The site on methylmalonyl-CoA epimerase from Chlorobiales posed a problem of mixed chemistry. Nonpolar side chains lay among acidic and basic ones across helix, strand and loop, so a binder had to cover hydrophobic surface while accommodating charges of both signs.

Target sequence: MLVRIDHVAIAVRSIDAALATFSQLLGTEVLRITIEELPQHHVRVAFLSLGETRIEFLEPLSAQSPVAKFLDKHGEGLHHLAFASTNLEQDLHAAQKHGFQALSAPMRGAEQALVSFLHPKDLHGVLVELLEKAKPDLPPTA

Starting antibody Fv: VH: QVQLVQSGAEMKKPGASVKVSCKASGYTSLWHLIHWVRQAPGQGLEWMGWILLYNGKTNYAQKFQDWVTMTRDTSINTAYMELRLRSDDTAVYYCAREIRRYDGISLEDWGQGTLVTVSS VL: DIQMTQSPSFLSASVGDRVTITCRASQGIGNNLAWYQQKPGKAPKLLIYAASNLQRGVPSRFGGSGSGTEFTLTISSLQPEDFATYYCQQNETLPWTFGPGTKVEIK

Folding the sequences together gives this model.
């Protein structure tokens, strides 16, 4: 089941510059952020938490990044909208049954979430991410 | 994975200044708050202040406002704490990186500490 | 400034014991409390944040609870490597303040 908007993603040339801009908008340098590099996807990701949802900033790590290609074609701006799923496999299957095209099989993304993207042609030009958050890791009982 | 590496131990006289460095590695963004915390021998932990490496903005504890200066060098992702020393400033000085997650705030990454000994 | 107190200041316990350490804040801090472990000659290590959230890589025998002004750290089965000093710390209001510490020794 898709239960909420998890994040709005923005493609940027520099996460640090984007955070500086948003710190001015928010009136504080003390931001609720986490930053993670995903070398396997050629991106650096920053989540800025704002109440019940968050902004995801995407910075390319190389020219091979899909985000670099987006920036070359469109410039900085809105990249995708993400919905939180309670069961990605089930929700992805239901979406495909209704004619939505998945761009890939489920893969691991930021925060070890399981993610899949739907083609924007079926969603009024919006790239949509479906994501299932990883369950919290518990250490093995010693 | 983030590591904070501090400069080595120092021995100083009262009235001198000390400048302790804290280099961050494994984290390429300059958008992080570095806190400074000290611990006198056999004593607890005392918060001194923080610096944002991106722009150098600081927040000092009132006790240290006239004695401490925190700076940074963005080209090497390094924070500095400079303290004008008094005889009771013998302590281990730690740097620590603040993490603000959606579910809480912590000092997750700590430097190894720098012993500053003040002796006359 | 928010003053933090801890009890006991010192305790002696055997391996396998359940250990409870209490931390009190001089005013309400919600859940804005962290617990740190410090071994001699080492930097503090984060155990618990937001009163009850276990930091990644910390053994599940550590647990935290409480809100407002009173908080506890529990070690459900004390291990030899848990011999250390434990500090609570509030992060509700600057200046951030630490408790005076609880030294845990193994009998």

Binder residues are marked HC (heavy chain) or LC (light chain) and numbered sequentially along each chain. All structures and shifts in binding were computed, and none was checked by experiment. The starting Fv served as the first lead.

The first candidate carried asparagine in place of HC Leu30 and glutamine in place of HC Arg100. The leucine's backbone had hydrogen-bonded to target Asp16, while the arginine had lain against target Val30, Leu31 and the like-charged Arg32, pairing backbones with Ile33. In the computational screen, the pair was predicted to weaken binding. No reliable bound arrangement emerged, and neither change could be blamed alone.

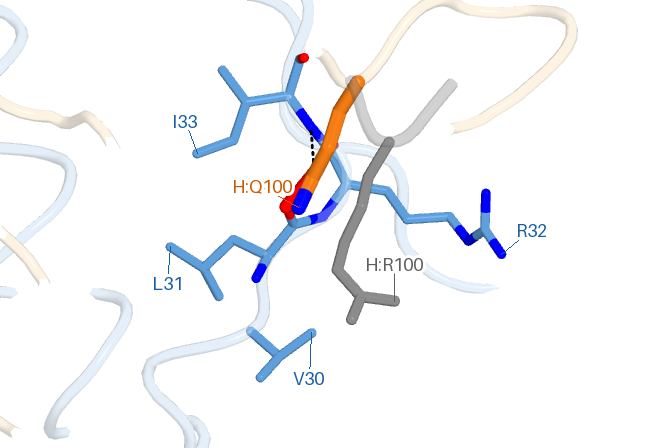
Glutamine (new, orange) in place of HC Arg100 (old, gray), with target Val30, Leu31, Arg32 and Ile33 (blue). The close-ups each come from a single predicted structure, whose polar contacts are dashed; the description keeps to bonds found in a majority of the models.

Next came valine in place of HC Ile99, which had no consistent contact with the target. Predicted binding deteriorated relative to the current lead. The complex could not be modelled with confidence, and direct contacts offered no explanation.

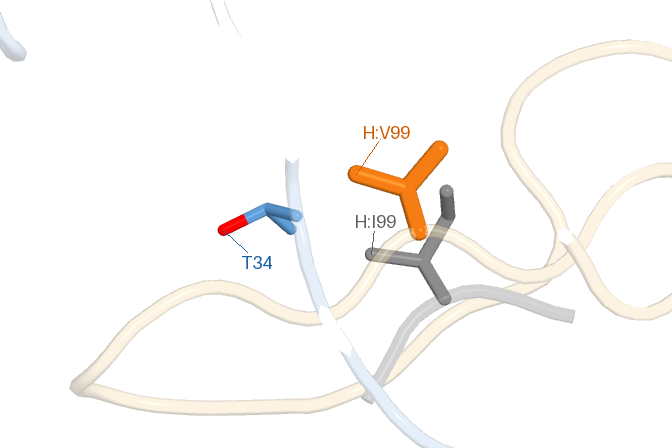
Valine in place of HC Ile99, with target Thr34.

Glutamate was assessed in place of HC Tyr102, which had only grazed target Arg32 and Ser49. The candidate was predicted to outperform the current lead and replaced it. In a shifted pose, the glutamate rested against target Ser49 and formed a salt bridge with Lys133, while HC Ile105 reached target Arg32. A carboxylate probably suited this basic neighbourhood better than a loosely engaged ring.

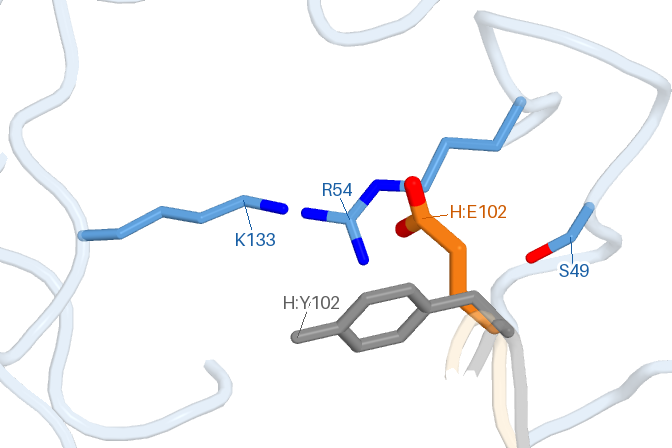
Glutamate in place of HC Tyr102, with target Ser49, Arg54 and Lys133.

Serine in place of HC Arg100 altered the residue that ran along target Val30, Leu31 and Arg32 and bonded to the backbone of Ile33. Compared with the current lead, it produced far looser predicted binding, with no dependable pose. The packing of arginine's long side chain apparently outweighed any repulsion from target Arg32, and may have steadied the backbone pairing.

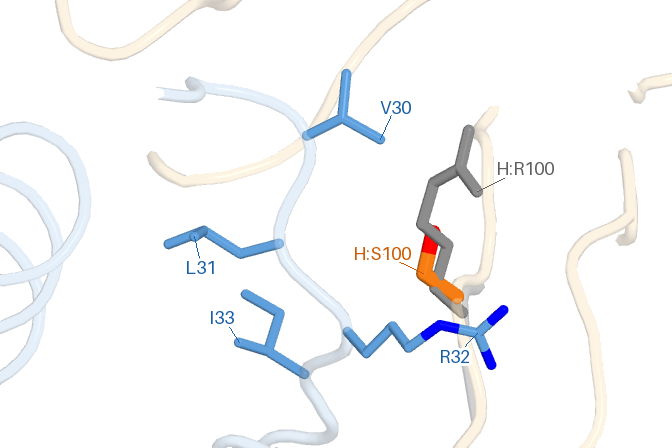
Serine in place of HC Arg100, with target Val30, Leu31, Arg32 and Ile33.

Valine was put in place of HC Trp31, whose rings had touched target Leu19, Ala20, Ser23, Glu29, Leu31 and Ile33. In simulations of the complex, this candidate bound far less favorably than the current lead. It could not be placed reliably, probably because a short, branched side chain could not span this largely nonpolar patch.

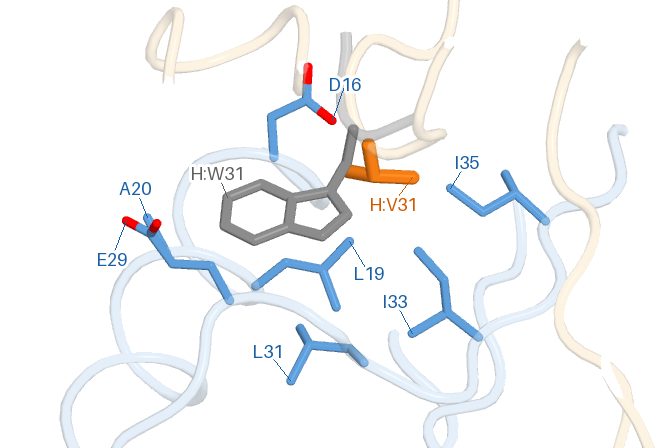
Valine in place of HC Trp31, overlaid on the earlier pose, with target Asp16, Leu19, Ala20, Glu29, Leu31, Ile33 and Ile35.

Another candidate combined tyrosine in place of HC Leu30 with leucine in place of HC Lys57. The old residues had supplied, respectively, a backbone hydrogen bond to target Asp16 and a salt bridge to target Glu29. The screen predicted much weaker binding and gave no trustworthy arrangement. Either the added bulk or the lost charge pair could have been responsible.

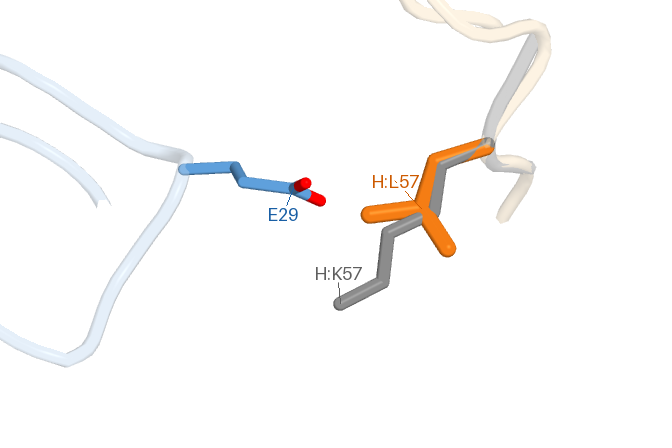
Leucine in place of HC Lys57, overlaid on the earlier pose, with target Glu29.

Tyrosines were introduced in place of HC Thr28, which had hydrogen-bonded to target Glu37 and Arg44, and HC Ile105, which had leaned on target Arg32. Predicted binding held about steady, and the current lead was retained. HC Tyr28 found no lasting partner, whereas HC Tyr105 both packed against and hydrogen-bonded to target Arg32. The pose shifted, breaking the bonds from HC Ser29 and Leu30 to target Asp16 but bringing HC Tyr27 against target Glu37 and Arg44, and HC Ser29 against target Ile35. Gains and losses seemingly cancelled.

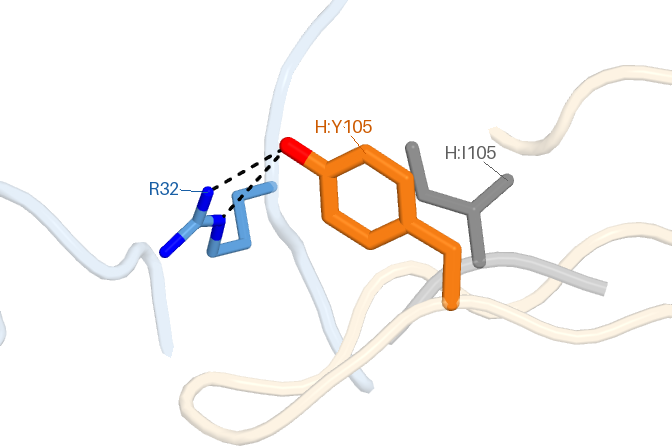
Tyrosine in place of HC Ile105, with target Arg32.

Leucine in place of HC Lys57 was then paired with proline in place of HC Arg100. The lysine had bridged to target Glu29, and the arginine had contacted target Val30 through Ile33. On assessment, the candidate was predicted to underperform the current lead by a wide margin, and its placement was uncertain. Proline lacks both arginine's reach and a backbone amide hydrogen, so it may have disrupted the strand pairing, although its effect was not separated from that of losing the lysine.

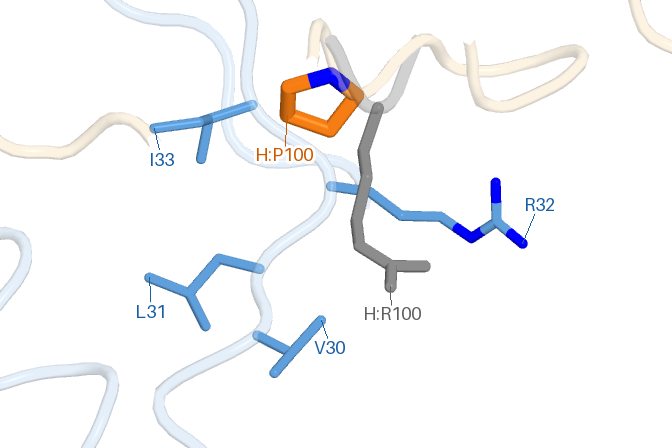
Proline in place of HC Arg100, overlaid on the earlier pose, with target Val30, Leu31, Arg32 and Ile33.

Glycine in place of HC Ile105 removed a side chain that had rested on target Arg32. Compared with the current lead, it produced roughly equivalent predicted binding and was not adopted. The glycine made no persistent contact, and other binder residues traded contacts around target Glu29 and Val30. The isoleucine's packing therefore appeared dispensable.

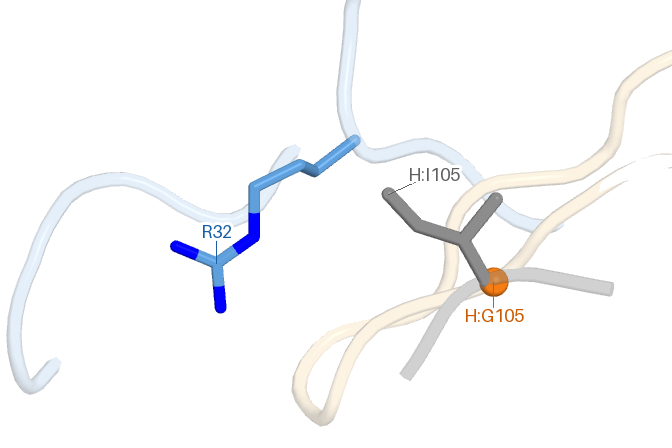
Glycine in place of HC Ile105, with target Arg32.

Isoleucine was tried in place of HC Ser29, a hydrogen-bond partner of target Asp16. In simulations, the candidate bound about as favorably as the current lead, which was kept. The isoleucine had no stable contact, and the binder moved, losing the hydrogen bonds from HC Thr28 and Leu30. New packing of HC Tyr27 against target Glu37 and HC His32 against target Ile33 may have compensated.

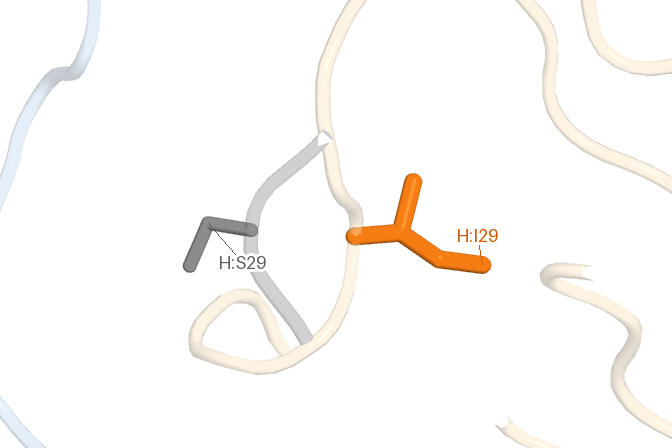
Isoleucine in place of HC Ser29, with the earlier binder overlaid on the new pose.

Phenylalanine was put in place of HC Trp31, which had covered target Leu19, Ala20, Ser23, Glu29, Leu31 and Ile33. In the screen, this change was predicted to strengthen binding, and it was carried forward. The smaller ring kept target Leu19, Ala20 and Leu31, while HC Tyr27, Leu30 and His32 settled against target Arg44, Asp16 and Ile33, respectively. The HC Thr28 hydrogen bonds and the HC Lys57 salt bridge were lost. Taken with the valine result, this suggested that the patch favored an aromatic ring, and that a compact one let neighbouring residues approach more closely.

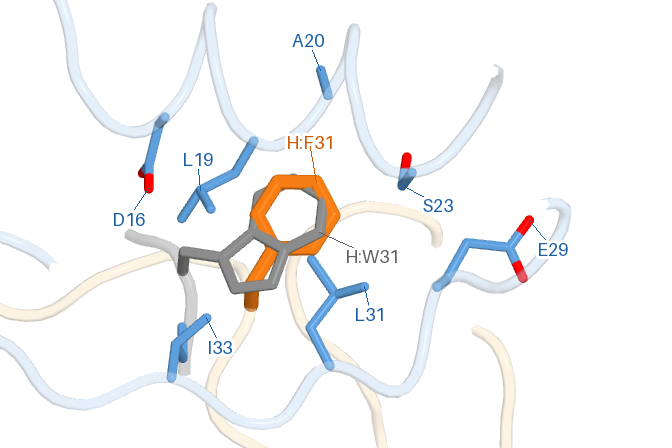
Phenylalanine in place of HC Trp31, with target Asp16, Leu19, Ala20, Ser23, Glu29, Leu31 and Ile33.

The next candidate had isoleucine in place of HC Thr28, by now without a regular partner, and tyrosine in place of HC Asn55, which had only brushed target Glu29. Predicted binding improved, and both changes entered the current lead. HC Tyr55 hydrogen-bonded to target Ser23 and lay against Glu29, while HC Ile28 just reached target Asp16. The HC Lys57 salt bridge returned, and HC Ile105 drew back from target Arg32. Tyrosine's longer reach offered a plausible explanation, but neither change was tested alone.

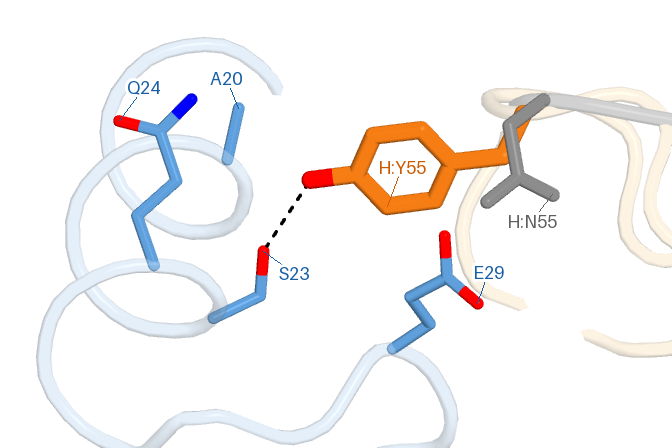
Tyrosine in place of HC Asn55, with target Ala20, Ser23, Gln24 and Glu29.

Valine in place of HC Ile99 was reassessed in this background, where the isoleucine lightly touched target Ile33 and Thr34. The candidate was predicted to perform like the current lead and was set aside. Valine made the same marginal contacts, so its earlier penalty apparently depended on the surrounding sequence.

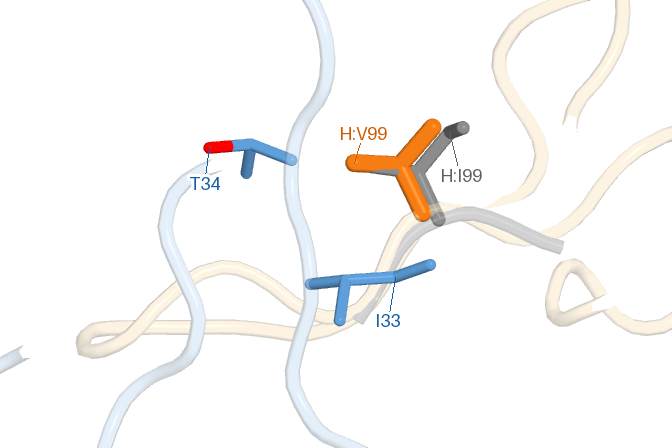
Valine in place of HC Ile99, with target Ile33 and Thr34.

Threonine was put in place of HC Ile105, which now only skimmed target Arg32. Compared with the current lead, it produced tighter predicted binding and was adopted. The threonine had no sustained contact with the target, so contacts did not explain the gain. A small polar side chain may have suited the edge of the interface in a way that tyrosine and glycine, tried in an earlier background, had not.

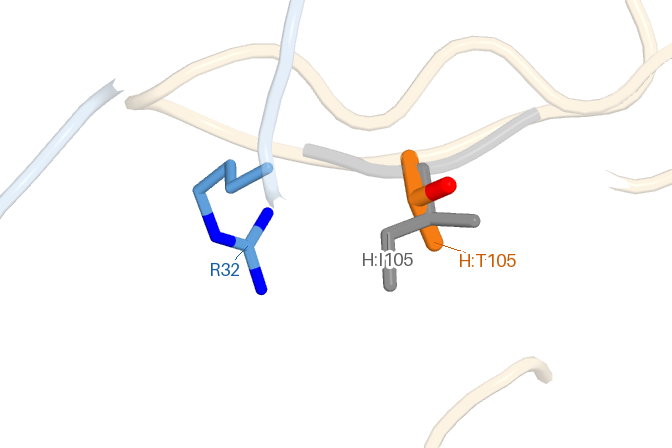
Threonine in place of HC Ile105, with target Arg32.

This candidate was the best overall, with a confidently modelled interface and far better predicted binding than the starting Fv. It carried isoleucine in place of HC Thr28, phenylalanine in place of HC Trp31, tyrosine in place of HC Asn55, glutamate in place of HC Tyr102 and threonine in place of HC Ile105.

Final sequence: VH: QVQLVQSGAEMKKPGASVKVSCKASGYISLFHLIHWVRQAPGQGLEWMGWILLYYGKTNYAQKFQDWVTMTRDTSINTAYMELRLRSDDTAVYYCAREIRREDGTSLEDWGQGTLVTVSS VL: DIQMTQSPSFLSASVGDRVTITCRASQGIGNNLAWYQQKPGKAPKLLIYAASNLQRGVPSRFGGSGSGTEFTLTISSLQPEDFATYYCQQNETLPWTFGPGTKVEIK

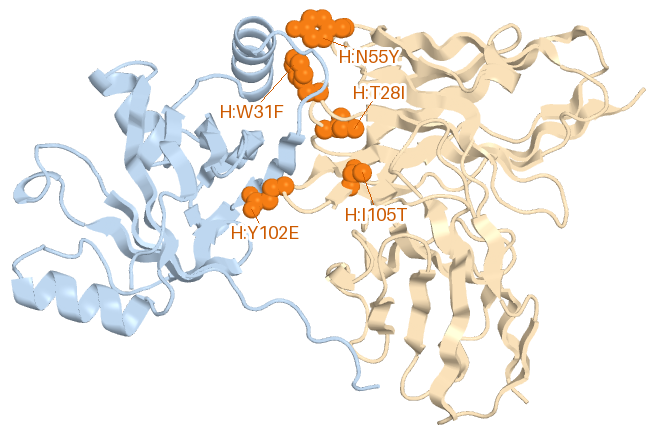
The whole final complex, with the target pale blue, the binder pale orange and the changed side chains as orange spheres.

Overall, the predictions favored an interface carried by the heavy chain, with the light chain adding only LC Arg18 against target Ala142. The clearest preferences were a compact aromatic ring at HC 31 over target Leu19, Ala20 and Leu31; arginine at HC 100, lying along target Val30 and Arg32 and pairing backbones with Ile33; and an acidic side chain at HC 102, which ultimately bridged target Arg54 and Lys133. Threonine was favored at HC 105, while HC Tyr55 and Ile28 were supported only as a pair. Around these, HC Tyr27 met target Ile35 and Arg44, HC Ser29 and Leu30 bonded to target Asp16, HC Arg101 engaged target Arg32 and Thr34, and HC Lys57 paired with target Glu29. The predictions argued against small side chains at HC 31 or HC 100 and, from combined changes only, against proline at HC 100 or replacing HC Leu30 or Lys57.